# A nanobody on the helical face of a Rap1a domain

The surface this nanobody covered was helical, mixing aromatic and aliphatic side chains with polar and charged ones. It belonged to a Rap1a immunity protein domain-containing protein from Methylophaga sp. Every structure and binding outcome here was computed, and none was measured.

Target sequence: MIGYTVSLDKICLLSLLIMPLTANSASTYSGDSLHKIYLEMRYLYQIGIDIHQRYDFSDPAQISACTFEVGHNATRAKNLIGATNRIEYPDKKALIASAWAVYACSNCKGETSACDSIPEQLKQIRNVIKEQRQTSEKD

Starting nanobody: QVQLVESGGALVQPGGSLRLSCAASGFAVSEYLMRWYRQAPGKEREWVAGMLPFSSRTSYEDSVKGRFTISRDDARNTVYLQMNSLKPEDTAVYYCNVLDDEDYWGQGTQVTVSS

Predicted structure:
């Protein structure tokens, strides 16, 4: 098996390894991924505002009805938290905290106050996206 | 620039019907929580109906359930409120609302239900 070094040299793992990995993905996906994080966060925030308007969470029967309607969004919120942990962002701790706040806000429990910080955090994310687009337009 | 323009308010008799329109610009109505509110003289503005983003799901305040229907025409970027079996207590200025990271409002349209 060691005698097949010629075949491995012909493949040249170093050049294949270097080109695909260095050509990728992190800066391209960071831009796309932040926009997707913003849209998902906005959607779940709007769900949270709607359920807090429609349901009385002091009533266990209404908590159950709410959970039946929107409880499937818990997976989306957990995926959002994961996405914020993987992305590069100037104030990453604040971004991750925003995702947890959105998870709490869109939950059929707790107080409307779970939603209070989210509008300002959405504005901050939108400003970062806008700044990234202006840098790109400069060429 | 977000802009909402309500229209269709009128004077109608009890039991009548009316259709309100909210023409939107600066955003797609299908992508946001769209709501109708109303404000009767001397009262606070109250929520009437809502329509979820990216969805046909609707919600209503109890006193209008079965009488009012919120709907959306994505091609015309317009939200509607069909109001049936109107009562004198439905008399109010009706406002269209969109929720982004803050609330945006139209100027309102007057509905008066009187015999």
């Amino acid at each position: 098996m060691i005698g097949y070094t010629v075949s491995l040299d012909k493949i040249c793992l170093l050049s294949l390894l270097i080109m695909p990995l260095t050509a990728n993905s992190a800066s391209t996906y960071s831009g796309d991924s932040l926009h997707k994080i913003y849209l998902e966060m906005r959607y779940l925030y709007q769900i949270g505002i709607d359920i807090h308007q429609r349901y009385d969470f002091s009533d266990p029967a209404q908590i159950s009805a709410c959970t039946f309607e929107v409880g499937h969004n818990a997976t989306r919120a957990k995926n959002l938290i994961g996405a914020t942990n993987r992305i590069e962002y100037p104030d990453k701790k604040a971004l991750i905290a925003s995702a947890w706040a959105v998870y709490a806000c869109s939950n059929c429990k707790g107080e409307t106050s779970a939603c209070d910080s989210i509008p300002e955090q959405l504005k901050q994310i939108r400003n970062v996206i806008k700044e990234q687009r202006q840098t790109s337009e400069k060429d | 620039q977000v802009q909402l323009v309500e229209s269709g308010g009128a004077l109608v008799q009890p039991g009548g019907s009316l259709r309100l329109s909210c023409a939107a610009s600066g955003f797609a109505v299908s992508e946001y929580l769209m709501r109708w509110y109303r404000q009767a003289p001397g009262k606070e503005r109250e929520w009437v109906a809502g329509m979820l983003p990216f969805s046909s799901r609707t919600s209503y305040e109890d006193s209008v359930k079965g009488r009012f229907t919120i709907s959306r025409d994505d091609a015309r970027n317009t939200v509607y409120l069909q109001m049936n079996s109107l009562k004198p207590e439905d008399t109010a200025v009706y406002y269209c609302n969109v929720l982004d990271d803050e609330d945006y409002w139209g100027q309102g349209t007057q509905v008066t239900v009187s015999s």

Numbering runs sequentially along each chain, without an antibody scheme, and all replacements are in the binder. At the start, CDR1 met target Arg42, Gln46 and Asp50, while CDR2 lay against target Tyr43, Ile47 and Arg54. CDR3 spanned from target Tyr45 and Ile49 to a basic patch at Lys123 and Arg126.

## CDR3 and the basic patch

With Arg57→Lys/Ser59→Tyr/Asp101→Ser/Glu102→Gln, predicted affinity fell sharply, and no reliable complex emerged. In CDR3, Asp101 and Glu102 had formed salt bridges with target Arg126 and Lys123, respectively. Neutralizing both was a plausible cause, although the two CDR2 replacements could also have contributed. The starting design remained the current lead.

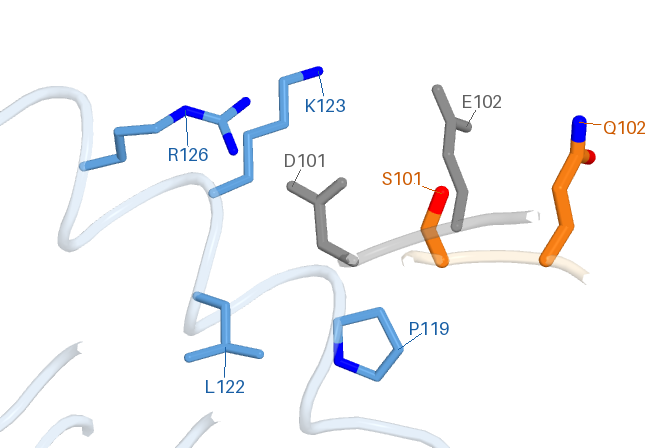
Asp101→Ser and Glu102→Gln near target Lys123 and Arg126, with old side chains gray, new ones orange and target residues blue. In every panel, a dashed line is a polar contact in that particular model; the text counts only contacts that most of the models share.

Leu99→His/Asp100→Thr/Asp101→Glu, compared with the current lead, was predicted to enhance affinity greatly. His99 added a hydrogen bond to target Tyr45, whereas Thr100 gave up a salt bridge to target Arg126. The longer Glu101 kept its own bridge to that arginine, still packed against target Pro119, Leu122 and Lys123, and gained a hydrogen bond to target Tyr38. No single replacement could be credited, and all three were carried forward.

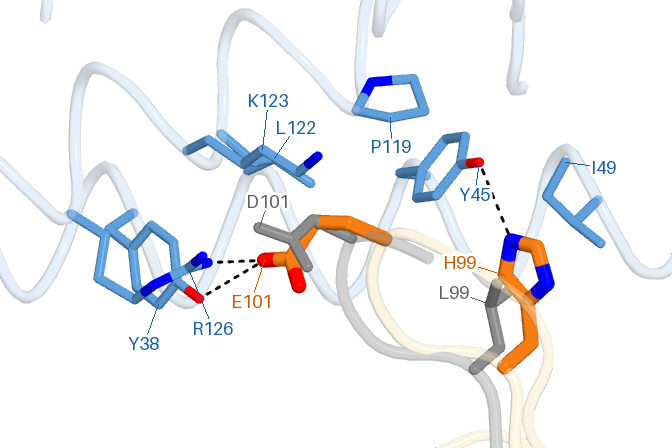
Asp101→Glu and Leu99→His among target Tyr38, Tyr45, Ile49 and Arg126.

In the Glu31→Asp/Pro53→Ser/Glu101→Tyr variant, modelled recognition of the target roughly equalled that of the current lead. Asp31 preserved a salt bridge to target Arg42, and Ser53 traded packing on target Tyr43 for hydrogen bonds to Gln46. Tyr101 retained the packing of the glutamate and hydrogen-bonded to target Tyr38 and Arg126, suggesting that a large polar side chain could substitute for the charge in this setting. The variant was not kept.

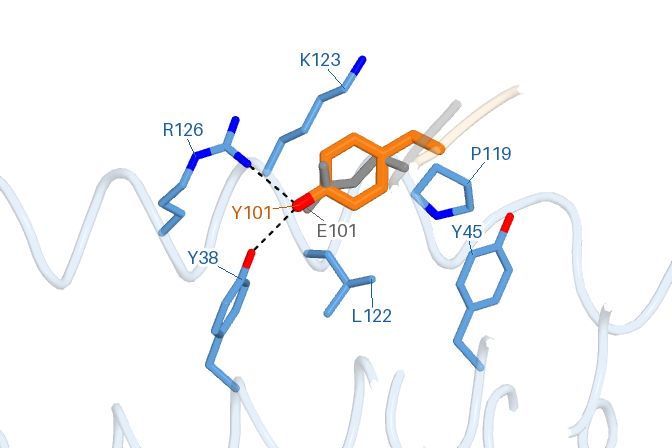
Glu101→Tyr beside target Tyr38, Leu122, Lys123 and Arg126.

## CDR1 and CDR2 around target Arg42 and Tyr43

For Tyr32→His, predicted affinity went down. This CDR1 residue still lay against target Arg42, but its hydrogen bond switched from that arginine to target Gln46. The exchange appeared unfavorable in this background, so tyrosine stayed.

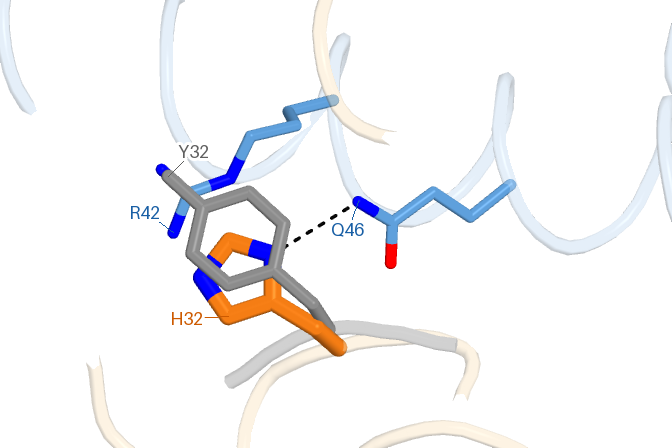
Tyr32→His next to target Arg42 and Gln46.

Pro53→Met was predicted to reduce affinity relative to the current lead and was dropped. Methionine extended this CDR2 position's packing from target Tyr43 to Gln46, but the binder shifted. Despite a new salt bridge from Arg35 to target Asp50, binder Trp47, Leu52 and Arg57 lost contacts with target Gln53, Asp50 and Glu69, respectively. The longer side chain probably disturbed the loop's seating.

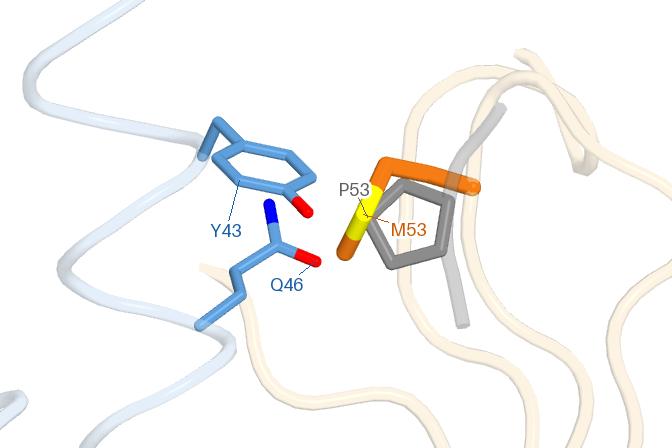
Pro53→Met beside target Tyr43 and Gln46.

In the Tyr32→Gln/Arg35→Thr/Arg57→Asn/Ser59→Glu variant, computed recognition was far poorer, with no dependable pose. The original side chains had contacted target Arg42, Gln53, Glu69 and Arg54, respectively. Removing two arginines and adding a glutamate may have suited the target's nearby acidic residues poorly. The lead stood.

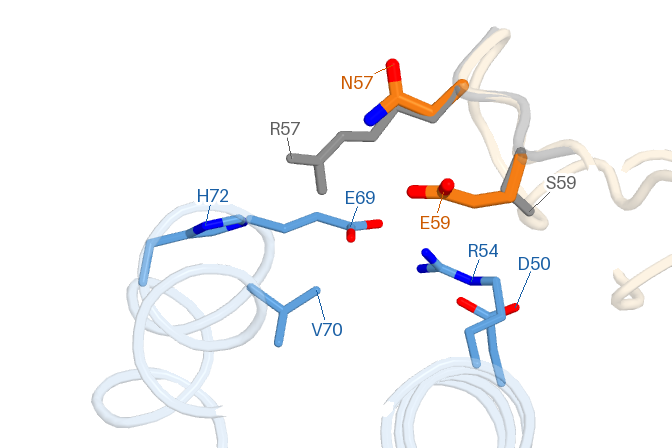
Ser59→Glu and Arg57→Asn, overlaid on the lead's pose near target Asp50, Arg54 and Glu69.

## Loop contacts on either side of target Gln46

With Glu31→Asp/Tyr32→Phe/His99→Leu/Glu101→Asp, predicted affinity dropped steeply, and the variant was discarded. This time Asp31 missed the salt bridge to target Arg42, while Phe32 lacked the hydroxyl to hydrogen-bond there. Leu99 lost the hydrogen bond to target Tyr45, and Asp101 no longer packed on target Pro119 or Lys123. These losses may have added up.

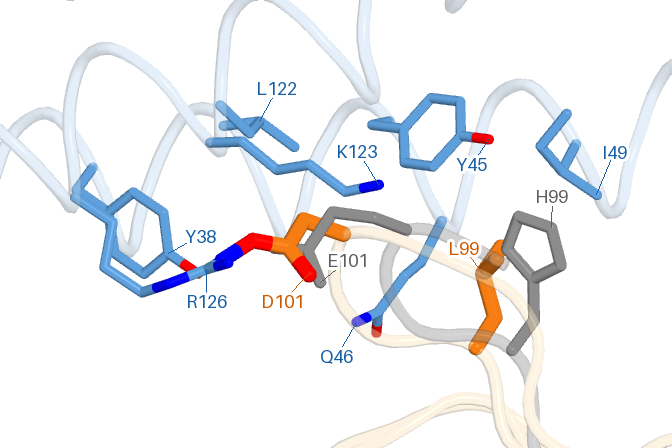
Glu101→Asp and His99→Leu among target Tyr38, Tyr45, Leu122 and Arg126.

Tyr32→Trp/Pro53→Tyr/Arg57→Asn/Thr100→Trp was predicted to weaken affinity severely, leaving the lead in place. Bulkier aromatics replaced residues that had rested on target Arg42 and Tyr43 or grazed Gln46, and the arginine beside target Glu69 was removed. Crowding was a reasonable guess, but there was no trustworthy pose to check it against.

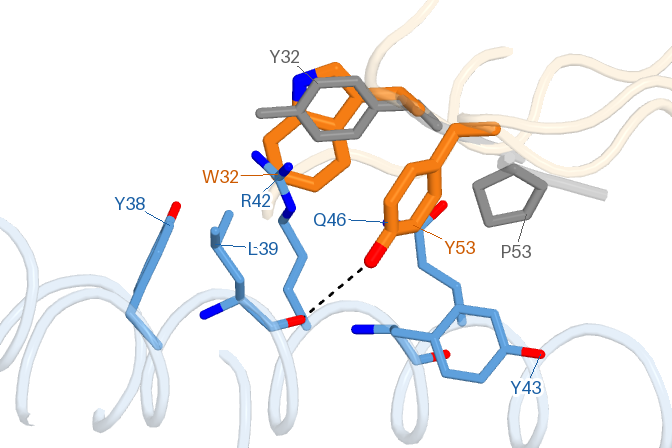
Tyr32→Trp and Pro53→Tyr near target Arg42, Tyr43 and Gln46.

In the Glu102→Asp variant, modelled recognition improved over the current lead. Glu102 had by then no stable target contact, whereas aspartate formed a salt bridge with target Lys123. The shorter, less flexible side chain presumably positioned the same charge better. Binder Leu33 also gained packing on target Ile49, and this variant became the current lead.

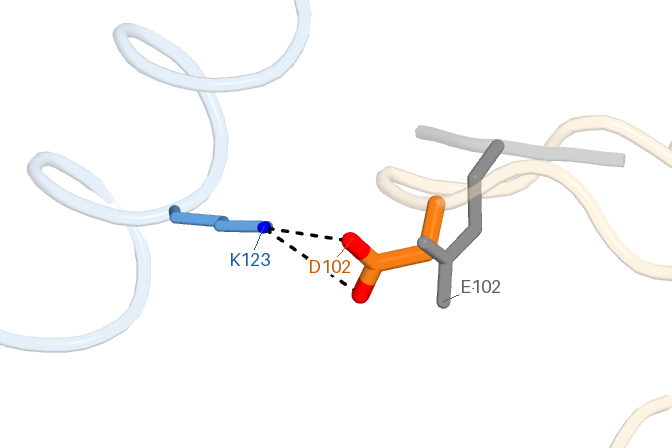
Glu102→Asp beside target Lys123.

For Tyr32→His/Phe54→Asn/Ser56→Asp/His99→Leu, predicted affinity went up, and all four replacements were carried forward. His32 again hydrogen-bonded to target Gln46. Leu99 exchanged the hydrogen bond to target Tyr45 for packing on Gln46, which the backbone of binder Thr100 now also engaged. In CDR2, Asn54 only brushed target Tyr43, where phenylalanine had packed, and position 56 made no lasting contact either way. Since His32 alone had been unfavorable, the gain seemed to depend on the combination, and the contacts did not identify its source.

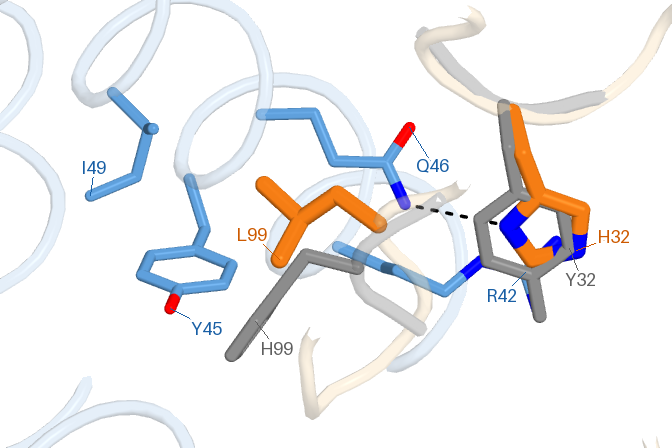
His99→Leu and Tyr32→His near target Arg42, Tyr45 and Gln46, with the old binder overlaid on the new pose.

Glu101→Asp, compared with the current lead, was predicted to lower affinity, so glutamate stayed. Aspartate kept the hydrogen bond to target Tyr38 and the salt bridge to Arg126, but lost packing on Pro119 and Lys123. Binder Glu31 also lost its bridge to target Arg42. With charge unchanged, the extra methylene of glutamate appeared to matter.

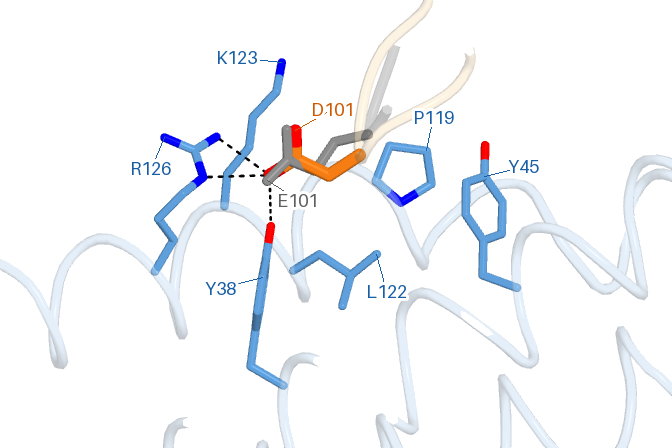
Glu101→Asp among target Pro119, Leu122, Lys123 and Arg126.

## Packing along the target's central helix

In the Leu33→Asn/Arg35→Ser/Leu52→Asn/Arg57→Tyr variant, predicted recognition was much poorer, and no convincing complex formed. The two leucines had covered target Gln46, Ile47 and Asp50, while the arginines had reached target Gln53 and Glu69. Polar asparagines likely made poor substitutes for that packing, although their effect was not isolated. The lead was retained.

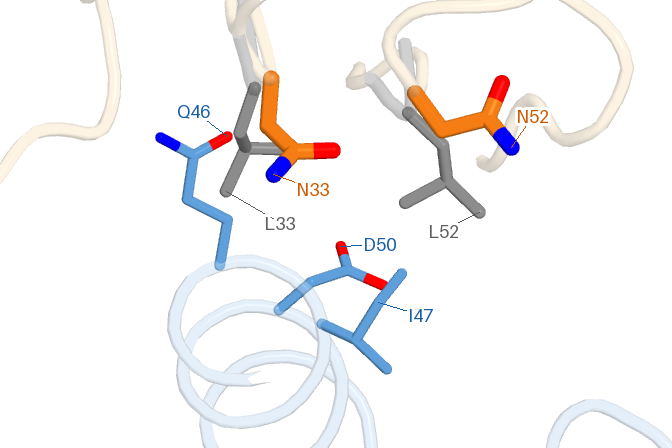
Leu33→Asn and Leu52→Asn, overlaid on the lead's pose at target Gln46, Ile47 and Asp50.

With His32→Tyr/Asp56→Ser/Arg57→Tyr/Leu99→Phe, computed affinity fell heavily, and the variant was set aside. Tyr32 regained its hydrogen bond to target Arg42, Ser56 made no steady contact, and Tyr57 scarcely reached target Glu69. Phe99 kept contact with target Tyr45 and Ile49 but lost side-chain packing on Gln46. The binder shifted and its Thr100 lost the backbone bond to target Gln46, perhaps reflecting a poorer fit for the ring.

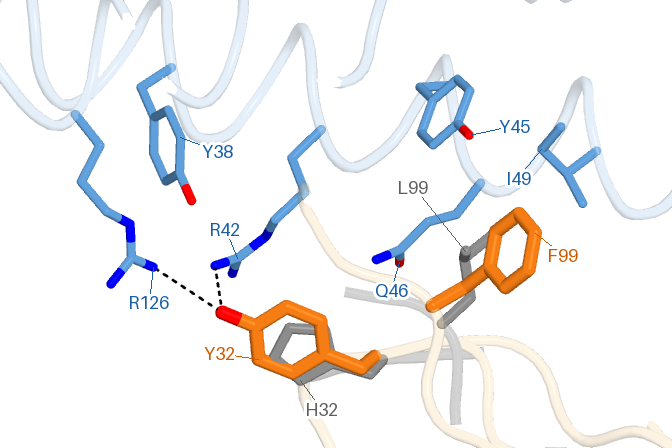
Leu99→Phe and His32→Tyr near target Arg42, Tyr45, Gln46 and Ile49.

Leu99→Pro was predicted to roughly preserve affinity and was not adopted. Proline touched only target Ile49, losing packing on Tyr45 and Gln46 and the backbone hydrogen bond to Gln46. Binder Glu31, Arg35 and Leu52 also lost contacts. New packing of Glu101 on target Tyr38 and Arg126, plus a salt bridge from Asp102 to that arginine, may have compensated.

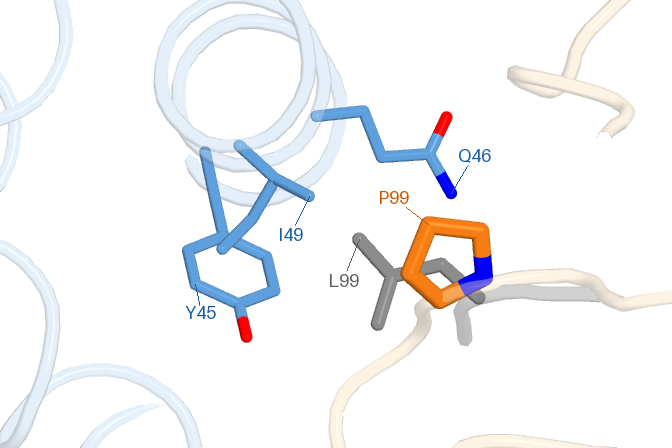
Leu99→Pro beside target Tyr45, Gln46 and Ile49.

In the Pro53→Arg variant, modelled recognition was far poorer than in the current lead, with no credible pose. Proline had sat against target Tyr43. A long cationic side chain may have crowded that spot or been repelled by target Arg42, and it was not kept.

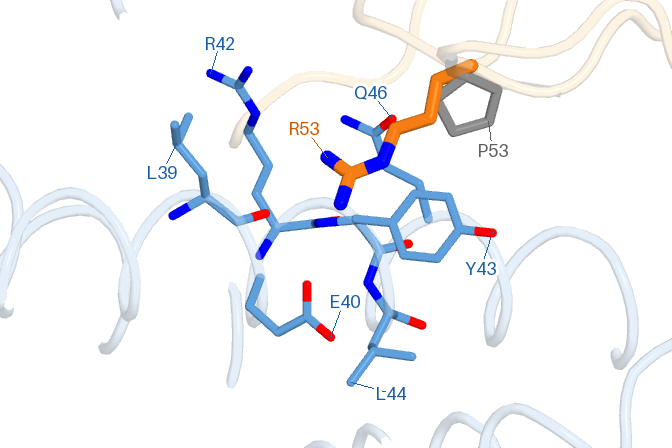
Pro53→Arg, overlaid on the lead's pose near target Arg42, Tyr43 and Gln46.

## What this surface asks of a binder

The best design carried Tyr32→His/Phe54→Asn/Ser56→Asp/Asp100→Thr/Asp101→Glu/Glu102→Asp. It had a confidently modelled interface and was predicted to bind far better than the starting nanobody.

Final nanobody: QVQLVESGGALVQPGGSLRLSCAASGFAVSEHLMRWYRQAPGKEREWVAGMLPNSDRTSYEDSVKGRFTISRDDARNTVYLQMNSLKPEDTAVYYCNVLTEDDYWGQGTQVTVSS

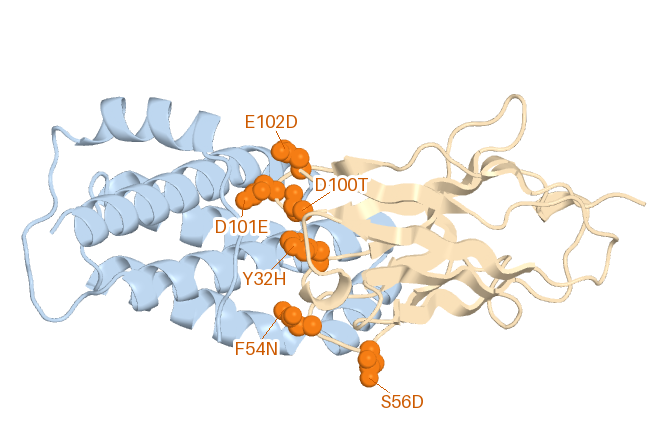
The final complex, with the target pale blue, the binder pale orange and side chains that differ from the start as orange spheres.

The clearest predicted preferences lay at the target's basic patch. Binder position 101 favored glutamate over aspartate, combining packing on target Pro119, Leu122 and Lys123 with bonds to Tyr38 and Arg126. Position 102 favored aspartate, paired with target Lys123.

Along the central helix, the favored design used Leu33, Leu52 and Leu99 for packing, and His32 and several backbone groups to hydrogen-bond with target Gln46. Binder Glu31 paired with target Arg42, while Arg35 and framework Tyr37 bonded to target Gln53. Position 99 accepted leucine, histidine or proline depending on context, and His32 appeared in an improvement only alongside other replacements.

The predictions argued against long side chains at binder position 53, where compact proline fitted against target Tyr43. They also favored keeping Arg35, Arg57, Leu33 and Leu52 and avoiding the joint loss of charge at 101 and 102, although that evidence came only from combined replacements.